Designing a minibinder against a Pseudoalteromonas protein

The target is the Up-regulated in Daf-2 domain-containing protein from Pseudoalteromonas.

Target sequence: MSKGNLNVSITNLTGETIYDVSFLHNYKNDAYNEGRTATIEKGETIGVGEVTFWTESENDAANFWWVQFEHFETYYASQLGKFNCELTIDDKTSDGAVRIIVTLDEMTVTPPVSDPKSTKIKATKR

Starting binder: QELRRLLRRFLKEKKEMITTFNKNIEKYADSESDDWDSEEELEAEAEFQSAFSNFQKALDALEAALQ

Every structure and change in binding described here is a computational prediction, not an observation.

The starting binder is the first baseline. Trial 1 makes Q56L in helix 2, where the glutamine only grazes the target's S22 and R36. How would you characterise its effect on binding? Highly unfavourable: predicted binding suffers badly. Leucine rests against R36 but cannot form hydrogen bonds, which suggests that this polar spot needs a polar partner.

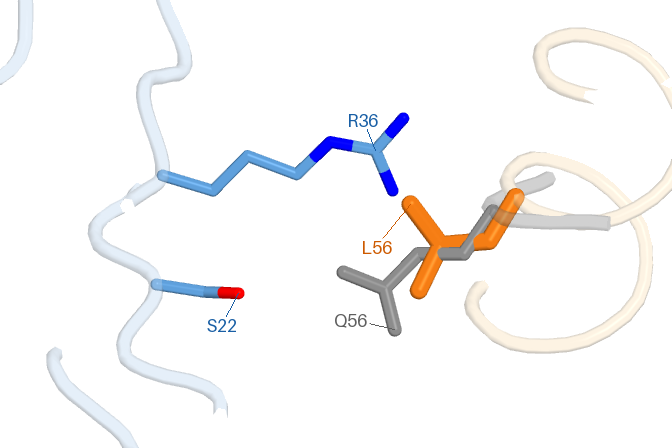
Q56L is shown near target S22 and R36, with the old side chain gray, the new one orange and target residues blue. In every panel, a dashed line is a polar contact in that particular model; the text counts only contacts that most of the models share.

Trial 2 combines F21R and I25T in helix 1. F21 lies against the target's L24, N26, W66 and L80, and I25 against its N26 and F64. How does the pair change affinity? It probably lowers it greatly. The modelled binder shifts, with R21 hydrogen-bonding to the backbone of target L80 and T25 meeting target K82. Polar side chains likely suit this hydrophobic patch poorly, though their separate effects are unknown.

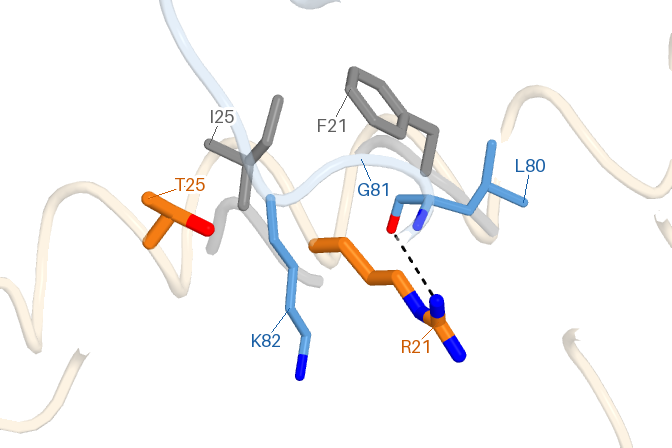
F21R and I25T appear with target L80, G81 and K82, the old binder overlaid on the new pose.

Trial 3 makes F21R and I25F at the same positions, plus E32K and A44G. Binder E32 has no lasting contact, and A44 just brushes target L80. True or false: the variant binds less well than the baseline. True, and by a wide predicted margin. It cannot be placed reliably on the target. F21R, shared with trial 2, is a reasonable but unproven suspect.

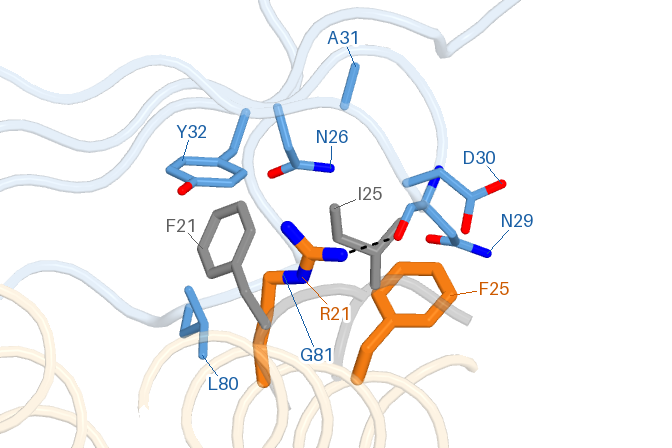
F21R and I25F are shown with target N26, N29, D30, A31, Y32, L80 and G81.

Trial 4 makes D35N in the binder's loop, where the aspartate hardly reaches target Q79. Does the variant hold on as well as before? Yes, about as well in the model. Asparagine hydrogen-bonds to target K82, but a bond to a flexible lysine may be worth little. The baseline stays.

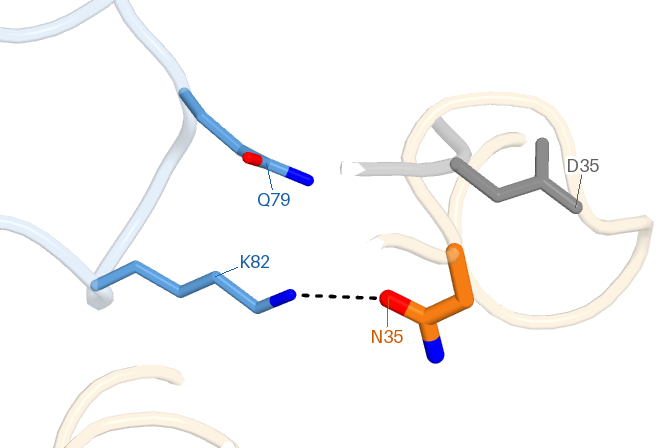
D35N is shown beside target Q79 and K82.

Trial 5 pairs E41K and A46L, at helix 2 positions with no persistent target contact. Does the variant outperform the baseline at binding? No, they are predicted to perform alike. K41 lies against the target's Q79 and hydrogen-bonds to its L80 backbone, while L46 skims its R126. These contacts seem peripheral, and neither substitution is kept.

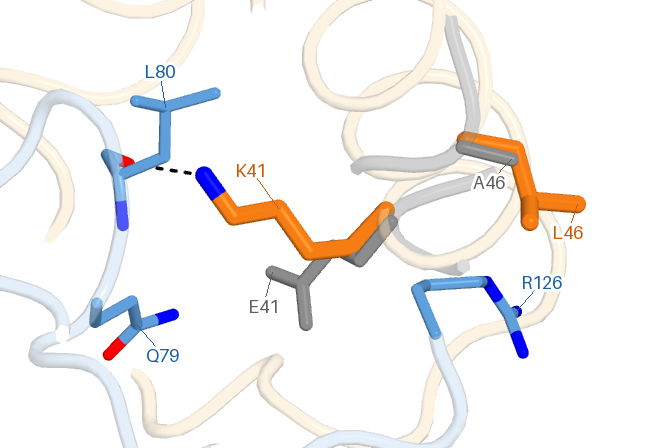
E41K and A46L are shown with target Q79, L80 and R126.

Trial 6 combines N24I and W36Y. Binder N24 touches target L80, while W36, in the loop, spans the target's A77, S78, Q79, I121 and K122. Could the pair cost the binder some grip? Yes, the predicted grip loosens. I24 still meets L80, but Y36 retains only Q79, and binder F21 loses target W66. The smaller ring at 36 is a plausible cause, though it is not tested alone.

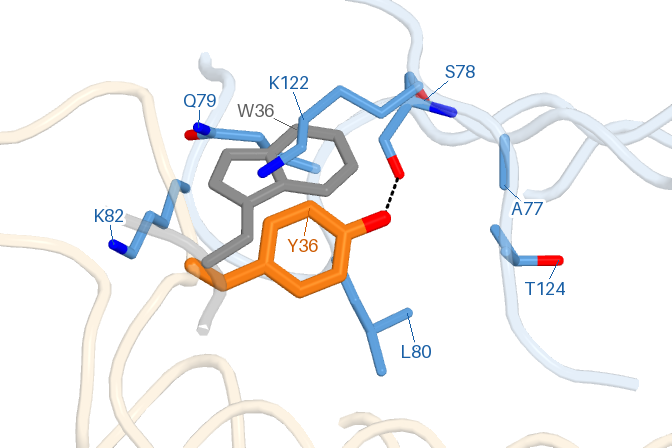
W36Y is shown with target A77, S78, Q79, L80, K82, K122 and T124.

Trial 7 makes S53L in helix 2, where the serine has no regular contact with the target. What is its effect on binding? Favourable: predicted binding improves. Leucine only grazes target R126, but binder E45 and Q56 gain hydrogen bonds to target T124 and R126, respectively. The benefit may be indirect, since leucine favours a helix more than serine does. S53L joins the baseline.

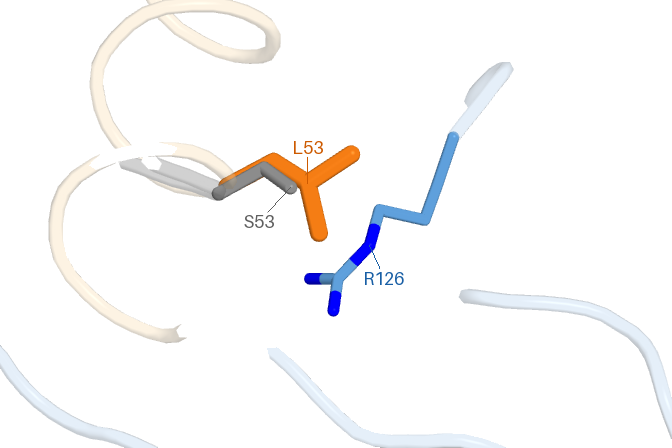
S53L is shown near target R126.

Trial 8 makes A46E, replacing an alanine that stays clear of the target. How does this change affinity? It probably leaves it about unchanged. Glutamate finds no partner either, so, as trial 5 also suggests, this position appears tolerant. The baseline keeps alanine.

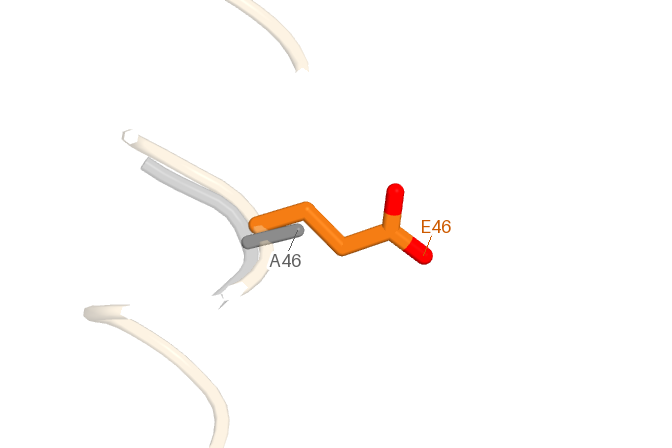
A46E is shown with no target residue close enough to draw.

Trial 9 makes F52L in helix 2, where the phenylalanine sits against the target's S22 and W66. True or false: the binder no longer binds as well as the baseline. True, it is predicted to bind far less well. Leucine keeps W66 but loses S22, and binder contacts with target K82 and R36 rearrange. A flat aromatic ring probably fits beside the tryptophan better than a branched chain.

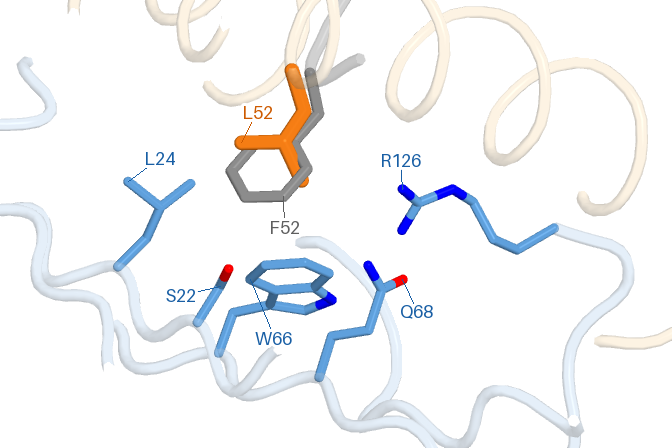
F52L is shown with target S22, L24, W66, Q68 and R126.

Trial 10 combines N24I, Y28Q, F55L and D60T. Binder N24, Y28 and F55 touch the target's L80, K82 and E34, respectively, and D60 forms a salt bridge with its R36. Does the variant hold on as well as before? No, it is predicted to hold far less well. No dependable bound structure emerges. Removing two rings and a charge may be too much, but the blame cannot be divided.

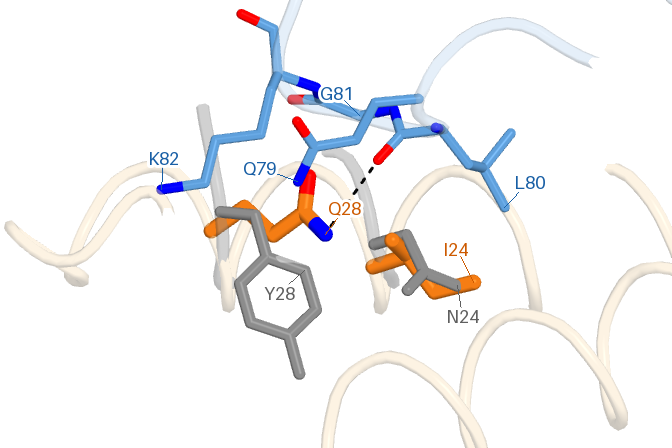
Y28Q and N24I are shown with target Q79, L80, G81 and K82.

Trial 11 makes E63W late in helix 2, where the glutamate forms a salt bridge with target R36. Does the variant outperform the baseline? No, it underperforms in the prediction. Tryptophan makes no lasting contact, and binder L59 also loses R36. The charge pairing likely offers something that bulk cannot replace.

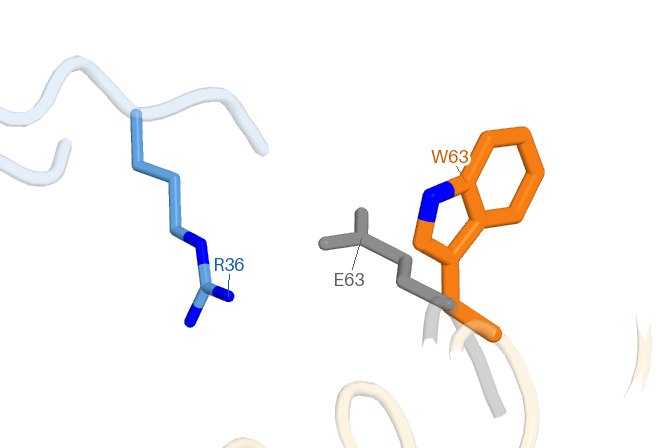
E63W is shown near target R36.

Trial 12 combines S33E, D37E, F52Y and E63F. The backbone of binder S33 hydrogen-bonds to target K82, D37 and E63 form salt bridges with target K122 and R36, and F52 touches target S22 and W66. Could this set cost some grip? Yes, the predicted grip loosens sharply. E33 and E37 preserve the old interactions and Y52 adds a hydrogen bond to S22, but F63 finds no partner. Losing the R36 bridge probably contributes, as in trial 11, while tyrosine's own effect is unresolved.

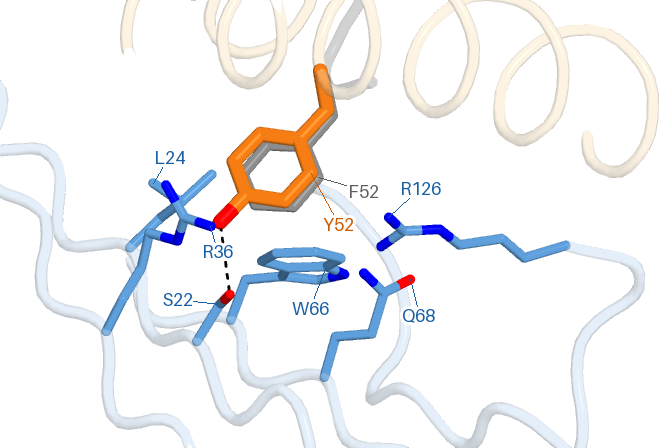
F52Y is shown with target S22, L24, R36, W66, Q68 and R126.

Trial 13 combines T20K, N22H, Q49L and F52H. Binder T20 makes no steady contact, N22 and Q49 hydrogen-bond to target N26 and Q68, respectively, and F52 touches target S22 and W66. How would you characterise the effect? Favourable: computed binding improves. K20 stays free, H22 touches and hydrogen-bonds to target Y32, and L49 settles against target W66 and T124. H52 keeps a ring against W66 and takes over the bond to Q68. Positions 49 and 52 may thus complement each other, though no single substitution can be credited. All four enter the baseline.

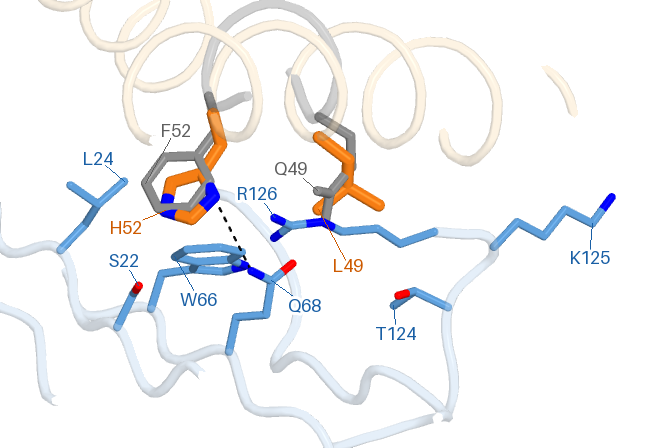
F52H and Q49L are shown with target S22, L24, W66, Q68, T124, K125 and R126.

Trial 14 pairs F21W and Q56R. Binder F21 touches the target's L24, N26, Y32, W66 and L80, and Q56 now hydrogen-bonds to its R36. How does the pair change affinity? It probably lowers it. W21 additionally reaches target H25 and F64. R56 forms a salt bridge with target D20 but sits close to the positive R36 and R126. Repulsion could outweigh the new contacts, although tryptophan may also be too bulky.

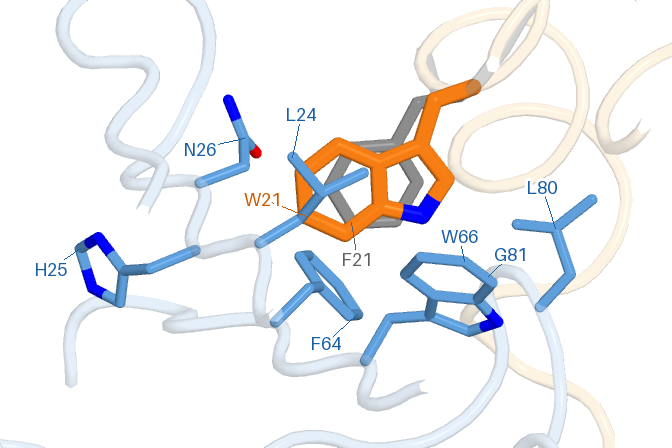
F21W is shown with target L24, H25, N26, F64, W66, L80 and G81.

Trial 15 makes Q56M alone, replacing the glutamine that hydrogen-bonds to target R36. True or false: the variant binds less well than the baseline. True, according to the model. Methionine lies against R36 without that bond. Taken with the leucine and arginine variants, this suggests that position 56 prefers a polar side chain without positive charge.

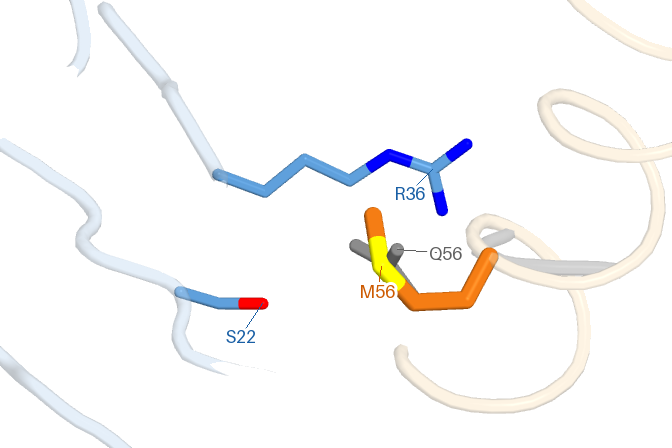
Q56M is shown near target S22 and R36.

Trial 16 pairs I18F and A29G. Binder I18, in helix 1, touches target Y32, and A29, in the loop, touches target F64. Does the variant hold on as well as before? Yes, and it is predicted to hold even better. F18 spreads across the target's L24, Y32, N33 and E34, while G29 only skims its F64 and G81. The broader ring is a likely contributor, though glycine may also ease the turn. Both join the baseline.

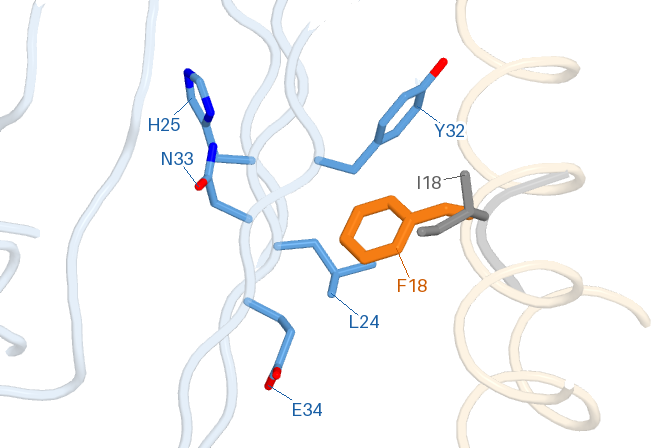
I18F is shown with target L24, H25, Y32, N33 and E34.

Trial 17 pairs M17V and F48V. Binder M17 rests on target L24, and F48 on target L24, W66 and L80. Does the variant outperform the baseline? No, its predicted binding is far worse. V17 scarcely reaches L24, and V48 retains only L80. The short valines probably leave the hydrophobic centre underfilled.

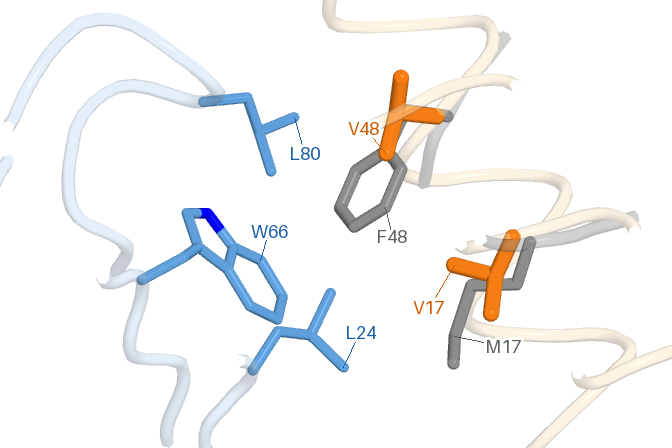
F48V and M17V are shown with target L24, W66 and L80.

The best design overall comes from trial 16 and carries I18F, T20K, N22H, A29G, Q49L, F52H and S53L. Its interface is modelled with confidence, and it is predicted to bind far better than the start.

Final binder: QELRRLLRRFLKEKKEMFTKFHKNIEKYGDSESDDWDSEEELEAEAEFLSAHLNFQKALDALEAALQ

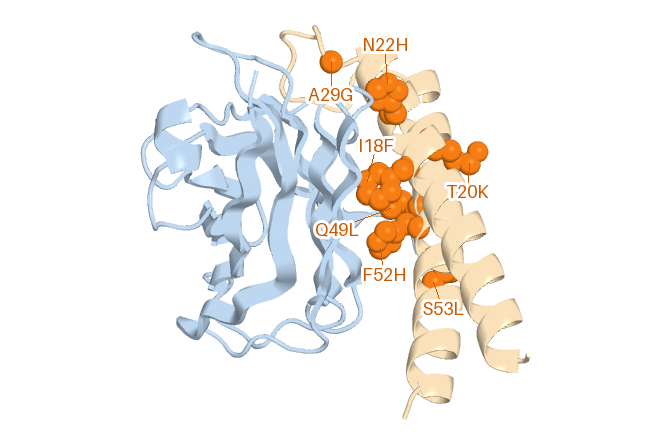
The final complex shows the target in pale blue, the binder in pale orange and side chains that differ from the start as orange spheres.

The predictions favor a binder that covers the target's L24, W66 and L80 with substantial hydrophobic side chains, here M17, F21, F48 and L49. Around that centre, the best design places F18 and H22 against target Y32, I25 against target F64, and W36 along target S78, Q79, K120 and K122. Binder position 52 appears to need an aromatic ring beside W66, with histidine also offering a hydrogen bond, and leucine is preferred to serine at 53.

At target R36, the predictions favor polar and acidic partners: Q56, D60 and E63. They argue against hydrophobic replacements at 56 or 63 and, less directly because these changes come in combinations, against arginine at 21 or 56 and smaller side chains at 17, 36 and 48.